A binder for this site has to cover a largely nonpolar helical surface while accommodating the charged side chains and loops around its edge. The target is a DUF4304 domain-containing protein from Actinomycetes, and the binder is a nanobody. All structures and changes in binding here come from computation, not measurement.

Target sequence: MTRRAPWRAPAWFARPAPRILFLRRLADCGIQIREVRVPFRRYRGGFAFAIRLDVADLPVQTITIVFSLACPESPHVYTDGPSDSPHRYSDGALCMWYPADPGERRWNRSDGAPALLGHIVAHLLREEWWRRTGEWPGCEVIHA

Starting nanobody: EVQLVESGGGLVQAGGSLRLSCVASGITVSKAILAWYRQPPGNERDWVATIRGTLILYADSVKGRFTVSRDNAKNTLYLQMNSLEPEDTATYYCWDYLNEIWGQGTLVTVSS

This is the structural model for those sequences.
Amino acid sequence: MTRRAPWRAPAWFARPAPRILFLRRLADCGIQIREVRVPFRRYRGGFAFAIRLDVADLPVQTITIVFSLACPESPHVYTDGPSDSPHRYSDGALCMWYPADPGERRWNRSDGAPALLGHIVAHLLREEWWRRTGEWPGCEVIHA
Amino acid sequence: EVQLVESGGGLVQAGGSLRLSCVASGITVSKAILAWYRQPPGNERDWVATIRGTLILYADSVKGRFTVSRDNAKNTLYLQMNSLEPEDTATYYCWDYLNEIWGQGTLVTVSS
Repeated sequence: MTRRAPWRAPAWFARPAPRILFLRRLADCGIQIREVRVPFRRYRGGFAFAIRLDVADLPVQTITIVFSLACPESPHVYTDGPSDSPHRYSDGALCMWYPADPGERRWNRSDGAPALLGHIVAHLLREEWWRRTGEWPGCEVIHA
Repeated sequence: EVQLVESGGGLVQAGGSLRLSCVASGITVSKAILAWYRQPPGNERDWVATIRGTLILYADSVKGRFTVSRDNAKNTLYLQMNSLEPEDTATYYCWDYLNEIWGQGTLVTVSS
């Protein structure tokens, strides 16, 4: 029997246990989480959750994290906080890294949800520094 | 110039403890977002923990055994490692998220 077209494995979040474990690791750090509907129709069938971020030197804000069927291993991250930033995608998602960046600068799902939160907080702090000073801390890649 | 210098690594028997230090200059540790990473021999760097203010996050593999703390007067980040196992053997690095700067690393070897 010969297969002519590849099949695609179900997204990791299609099964309840991996979703629960992913969120459990973050909840074990004392972060209050709720699963939410995906914020845009293009993410239908995706996995989304929200956290309330209360970190020094940042406005209190709600962060929405979305894993889509199109990009099941790489989240889209949104905030209801300040929007002025040189490093956001056109839909407002945080542009925290590029696929070509070195591994230590990127997040992989095997790193777990707490590591992702670290990347999110770092990006928001870079934006806040930039709003205060006009300078982007660290390496900067200009978005085309 | 931002610099991070790790120390406190060494050889320790399984079940033992070590405390690593990361002395920072050019930044204020109390205002930074800092992390510990580790690189086991022949492997990629793995995230261990992140600290920003009162927000402290741990990898599942170290939660309950490792504790991050700061001494703001010494501008130093610490990693207290208890109940060490051979799989904790790695070079441990301090990372400054905002400036994207690594320290030189300190080697921890846990013997069985």

Numbering runs sequentially along each chain, not by an antibody scheme. At the start, binder I33 in CDR1, W47 in the framework, L57 in CDR2, and Y97 and L98 in CDR3 lie along the target's helical stretch from P114 to R126. Binder R52 and E100 form salt bridges. Each trial modifies the parent, meaning the best design so far.

Let's talk about Y58->L in CDR2, where the tyrosine only grazes target P114. It is predicted to help binding greatly, and it goes into the parent. The leucine makes only faint contact with target C29 and P114, so the contacts don't explain a gain this large.

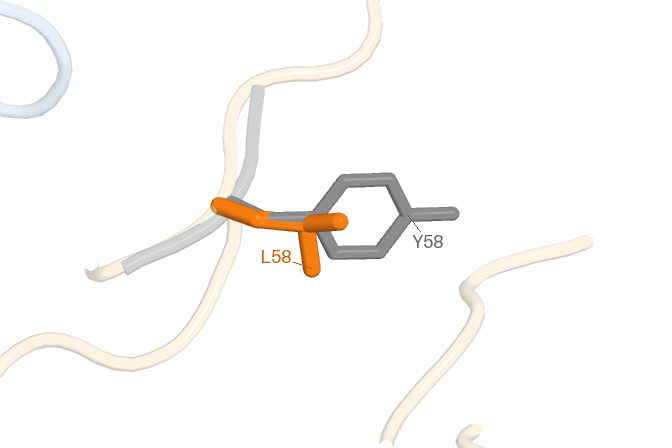
Y58->L, with the old side chain gray and the new one orange; target residues, blue in close-ups, are too distant to appear here. Dashes in these pictures mark polar contacts in a single prediction; a bond that most other predictions lack is treated as absent in the text.

Trial 2 makes E100->Y in CDR3, replacing a glutamate that pairs with target R126. The predicted effect on binding is negative, so the parent stays. The tyrosine lies against target R105, R126, G138, C139 and I142 and hydrogen bonds to R126. In this background, the added packing may not repay the lost salt bridge.

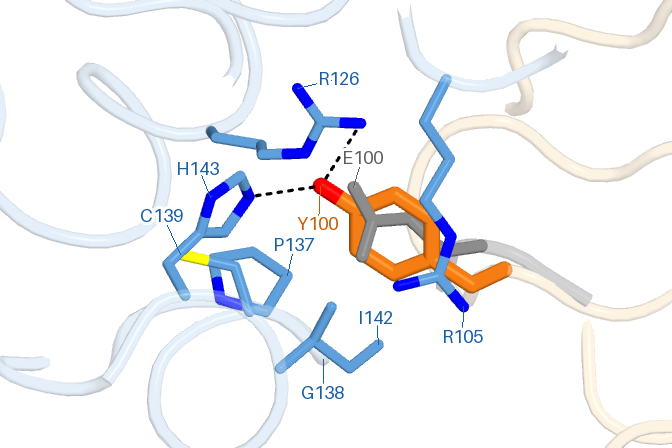
E100->Y, with target residues including R105, R126, C139 and I142.

Trial 3 combines I33->L and N99->S. The isoleucine contacts target G118, V121, A122 and L125, while the CDR3 asparagine skims G138 and C139. With this pair, predicted binding comes out stronger than the parent's, and both are kept. L33 retains target V121, A122 and L125, S99 stays marginal, and binder K63 trades a backbone hydrogen bond to target D28 for a salt bridge. A small shift in seating may be responsible, but neither replacement can be credited alone.

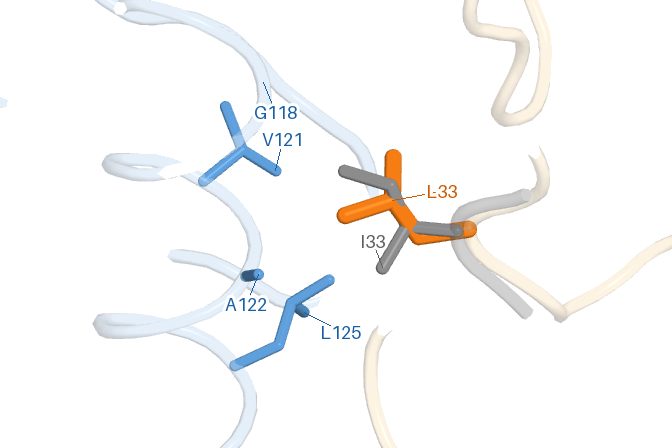
I33->L beside target G118, V121, A122 and L125.

Now consider R52->Y with L57->I, both in CDR2. The arginine forms a salt bridge with target D57, hydrogen bonds to the A56 backbone and touches L125; the leucine rests on target C29, P114 and L117. The pair is predicted to hurt binding badly and is dropped. Y52 contacts target A56 and L125 and hydrogen bonds to D57, while I57 keeps the leucine's partners. The salt bridges from binder positions 52 and 63 disappear, which may contribute, as may isoleucine's different shape.

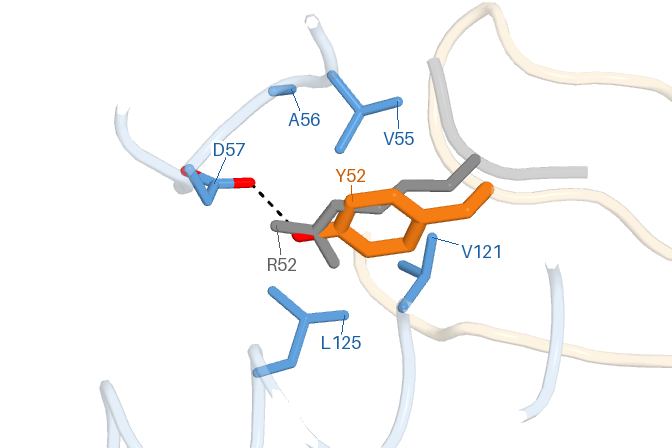
R52->Y among target V55, A56, D57, V121 and L125.

Trial 5 pairs R52->Y with E100->Y. The arginine is bridged to target D57, and the glutamate to target R105 and R126, with a further hydrogen bond to the C139 backbone. The computed effect on binding is positive, and both tyrosines join the parent.

Y52 covers target V55, A56 and L125 and hydrogen bonds to D57 and the A56 backbone. Y100 lies on target R105, R126 and G138 and hydrogen bonds to R126. Binder L55 also gains contact with target V55, while target E104 gains packing from binder W95 and a hydrogen bond from W102. Tyrosine offers a broad ring with a polar tip, which plausibly suits these mixed surfaces. Both replacements appeared in losing trials, so their value seems to depend on the surrounding sequence.

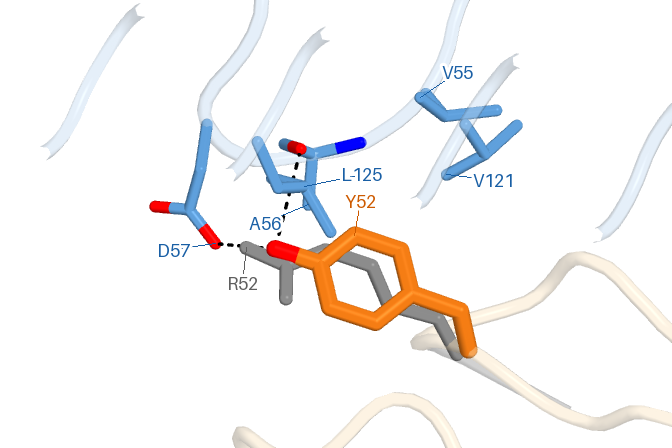
R52->Y with target V55, A56, D57, V121 and L125.

Trial 6 makes I56->V and L57->D in CDR2. The isoleucine just reaches target C29, and the leucine sits on C29, P114 and L117. With these, modelled binding comes out far weaker than the parent's. The complex cannot be placed reliably, so there are no new contacts to read. Putting a carboxylate on a nonpolar patch is a likely cause, since it would shed water without gaining a partner.

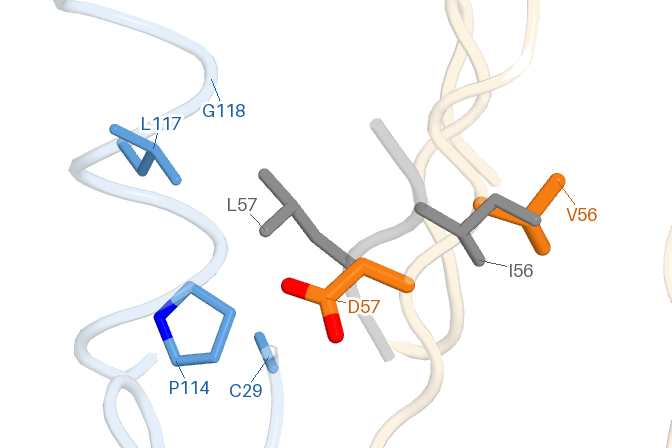
L57->D and I56->V near target C29, P114, L117 and G118.

Let's look at L98->N with Y100->H. The leucine contacts target A122, L125 and R126, and the tyrosine covers R105, R126 and G138. The pair is predicted to hurt binding severely. N98 hydrogen bonds to target R126 and touches P137 but leaves A122 and L125, while H100 meets target R105 and C139 and loses R126. Reduced nonpolar coverage probably matters, and binder D60 also ends up near the like-charged target D28.

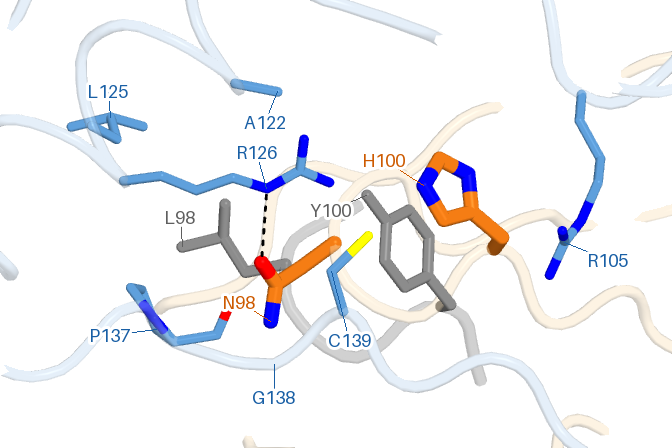
L98->N and Y100->H, with target residues including R105, A122, L125 and R126.

Trial 8 restores two starting residues through L58->Y and Y100->E. The leucine brushes target C29 and P114, and the tyrosine lies across R105, R126 and G138. The predicted effect is strongly negative. E100 regains both salt bridges and Y58 grazes target P114, but binder K63, W95 and Y97 each lose some packing. Charge pairing apparently cannot make up for what this double reversal gives away.

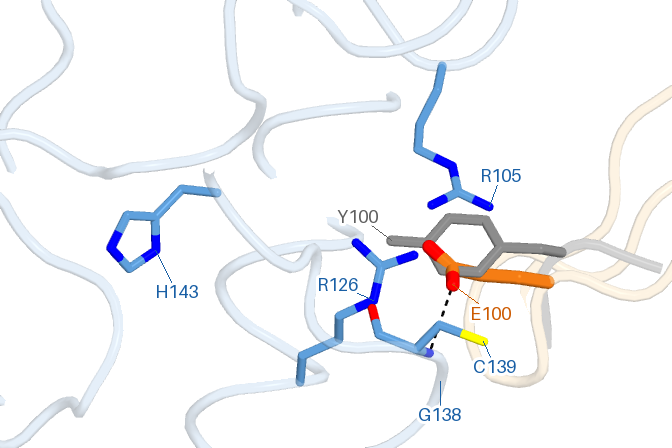
Y100->E beside target R105, R126, G138, C139 and H143.

Trial 9 joins W95->K to Y100->E in CDR3, removing one ring from target E104 and another from target R105 and R126. With these, computed binding comes out weaker than the parent's. E100 pairs with both arginines, but K95 hardly reaches target E104 and forms no salt bridge. Opposite charges placed nearby need not pair, and the lost ring packing may be the cost here.

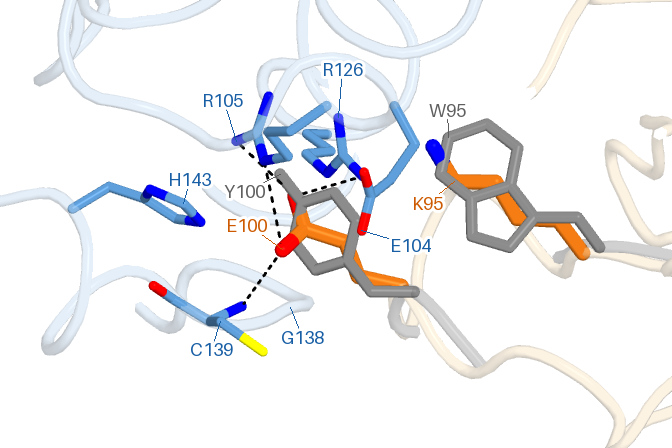
Y100->E and W95->K, with target residues including E104, R105 and R126.

Take Y97->H with Y100->F. Y97 lies on target G118, H119 and A122, and Y100 both contacts and hydrogen bonds to target R126. The pair is expected to hurt binding. Both new rings keep the old packing partners, but F100 has no hydroxyl for that hydrogen bond. This may contribute, along with the loss of binder D60's salt bridge to target R25 and of some contacts with target E104.

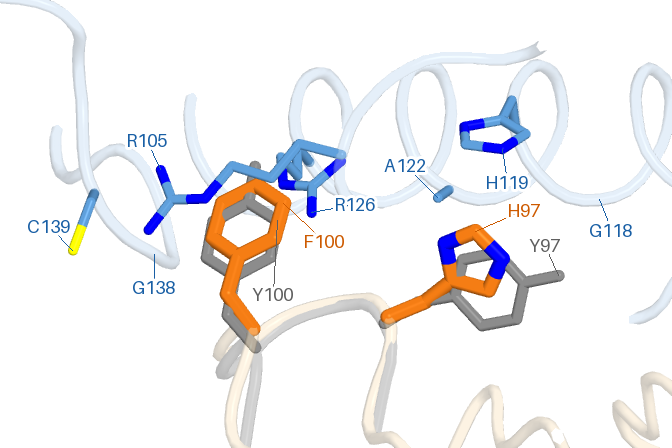
Y97->H and Y100->F, with target residues including R105, G118, H119 and R126.

Trial 11 makes L55->M in CDR2 and Y100->D. The leucine touches target V55, and the tyrosine spans R105, R126 and G138. The modelled effect on binding is strongly negative. M55 moves onto target L117 and V121, while D100 forms a salt bridge with target R105 alone. Aspartate is probably too short to cover what the ring did, and binder W95 and W102 also lose interactions with target E104.

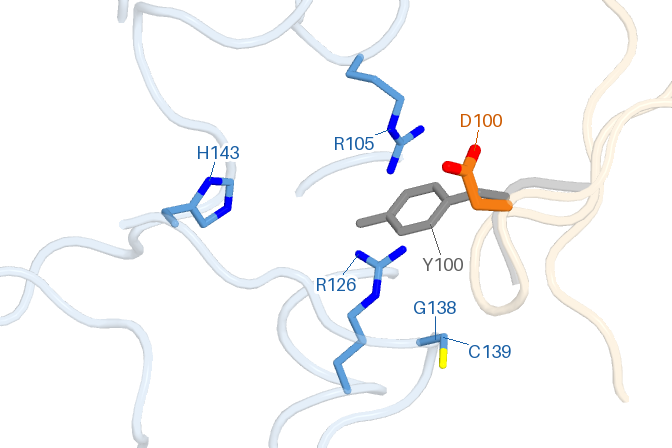
Y100->D near target R105, R126, G138, C139 and H143.

Trial 12 combines Y97->F and L98->V. The tyrosine rests on target G118, H119 and A122, and the leucine on A122, L125 and R126. With these, predicted binding comes out far weaker than the parent's. F97 keeps the same contacts, whereas V98 packs against target L125 and P137, holding R126 only by a backbone hydrogen bond. The shorter side chain may fit the helix less well, though the missing hydroxyl at 97 could also matter.

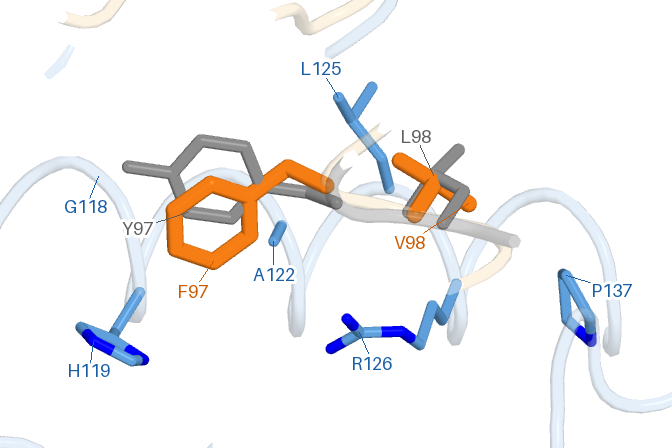
Y97->F and L98->V against target G118, H119, A122, L125, R126 and P137.

Let's turn to L58->I with Y97->Q. The leucine is at the fringe of target C29 and P114, and the tyrosine covers G118, H119 and A122. The pair is predicted to hurt binding greatly. I58 remains peripheral, while Q97 keeps target A122 and the backbone hydrogen bond to R126 but loses G118 and H119. Glycine leaves a shallow spot on a helix, which a flat ring probably fills better than glutamine.

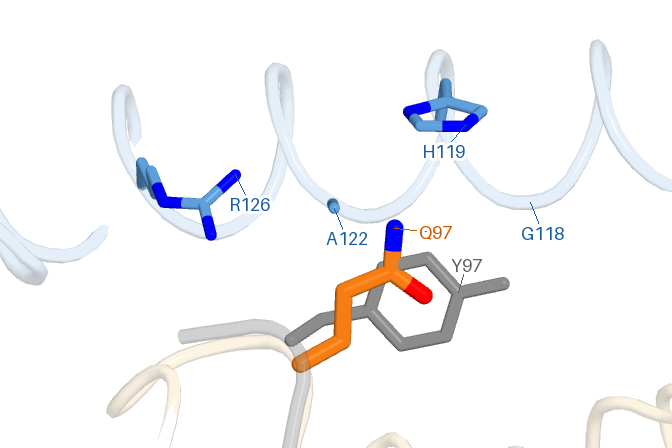
Y97->Q beside target G118, H119, A122 and R126.

Trial 14 makes I56->T and Y100->D. The isoleucine lightly touches target C29, and the tyrosine sits on R105, R126 and G138. The predicted effect is large and negative. T56 stays marginal, and D100 again engages only target R105. Binder L55, K63 and W95 all lose packing, which suggests a loosening across the interface.

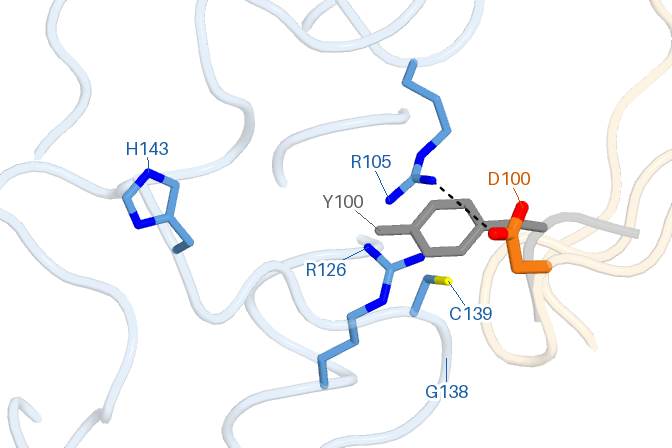
Y100->D with target R105, R126, G138, C139 and H143.

Trial 15 pairs L55->H with L98->V, replacing leucines that contact target V55 and target A122, L125 and R126, respectively. With these, computed binding comes out much weaker than the parent's. H55 only skims target D54 and V55. V98 reaches target A122, L125 and P137 but again stops packing against R126. Poorer nonpolar fit at either position could explain the drop.

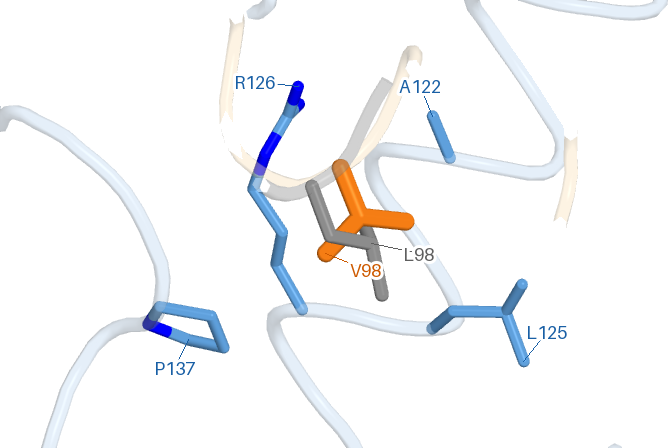
L98->V near target A122, L125, R126 and P137.

Consider Y97->S with Y100->F. The first tyrosine lies over target G118, H119 and A122, and the second over R105, R126 and G138. The pair is predicted to hurt binding badly. S97 retains only the backbone hydrogen bond to target R126, and F100 packs without hydrogen bonding. The loss exceeds that seen when F100 accompanied H97, which supports a role for a ring at 97.

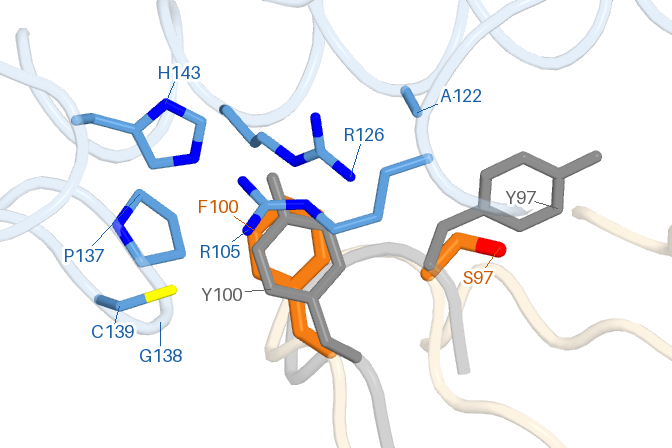
Y100->F and Y97->S, with target residues including R105, A122, R126 and G138.

Trial 17 makes the single replacement L55->R, where the leucine rests against target V55. The modelled effect on binding is strongly negative. The arginine makes only glancing contact with target I31, D54 and L117. Binder Y52 loses its packing on target A56 and its hydrogen bond to D57, and binder L33 leaves target L125. A long, charged side chain here seems to unsettle nearby contacts.

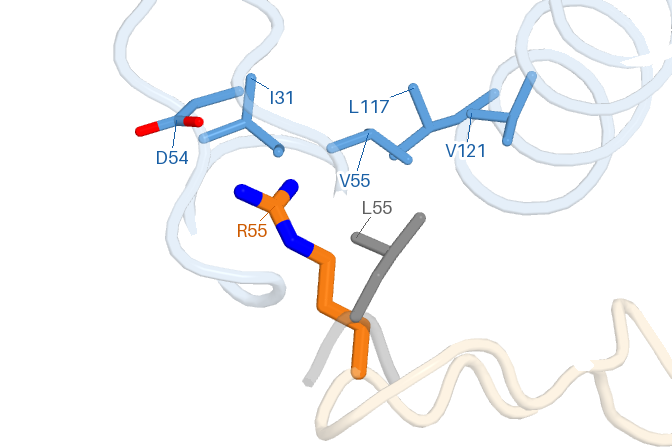
L55->R among target I31, D54, V55, L117 and V121.

Trial 18 combines L58->I and Y100->T. The leucine grazes target C29 and P114, and the tyrosine covers R105, R126 and G138. With these, predicted binding comes out weaker than the parent's. I58 has the same faint contacts, while T100 scarcely reaches target R126 and C139. Losing the ring is a plausible cause, although the two replacements are not separated.

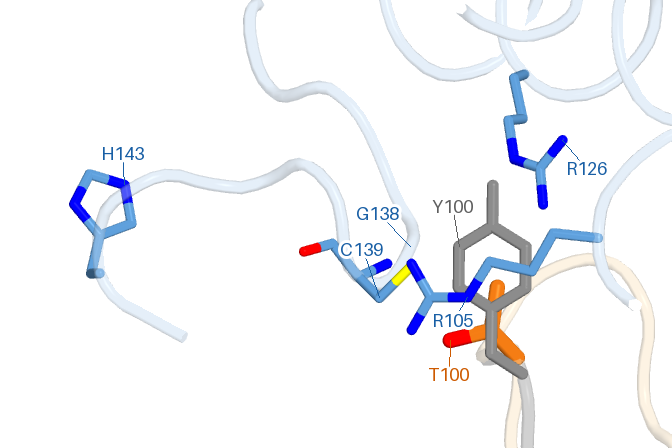
Y100->T beside target R105, R126, G138, C139 and H143.

The best design overall is the one from trial 5, carrying I33->L, R52->Y, Y58->L, N99->S and E100->Y. It is predicted to bind far better than the start, and its interface is modelled with confidence.

Final nanobody: EVQLVESGGGLVQAGGSLRLSCVASGITVSKALLAWYRQPPGNERDWVATIYGTLILLADSVKGRFTVSRDNAKNTLYLQMNSLEPEDTATYYCWDYLSYIWGQGTLVTVSS

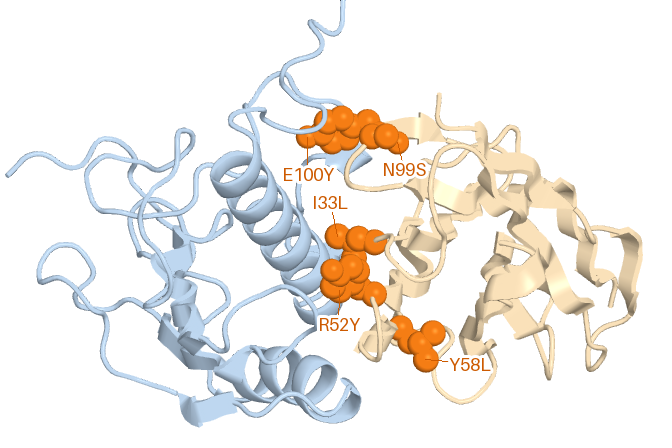
The final complex, with the target pale blue, the binder pale orange and side chains that differ from the start as orange spheres.

For this target, the predictions favor nonpolar coverage of the central helical stretch: binder L33 and L98 around target A122 and L125, binder W47 and L57 around target P114, and a ring at binder 97 over target G118 and H119. They also favor leucine at binder 55, against target V55, and leucine over tyrosine at 58 despite its minimal contact.

At the charged edges, they favor tyrosines at binder 52 and 100 together, packing broadly while hydrogen bonding to target D57 and R126. Binder Y37, W95 and W102 meet target E104, and framework D60 and K63 supply salt bridges to target R25 and D28.

The predictions disfavor arginine at binder 55, and designs with a charge at 57, shorter or polar residues at 98, no ring at 97, or small or acidic residues at 100 once Y52 is present. Most of that evidence comes from paired replacements, so it speaks more firmly about combinations than about any one residue.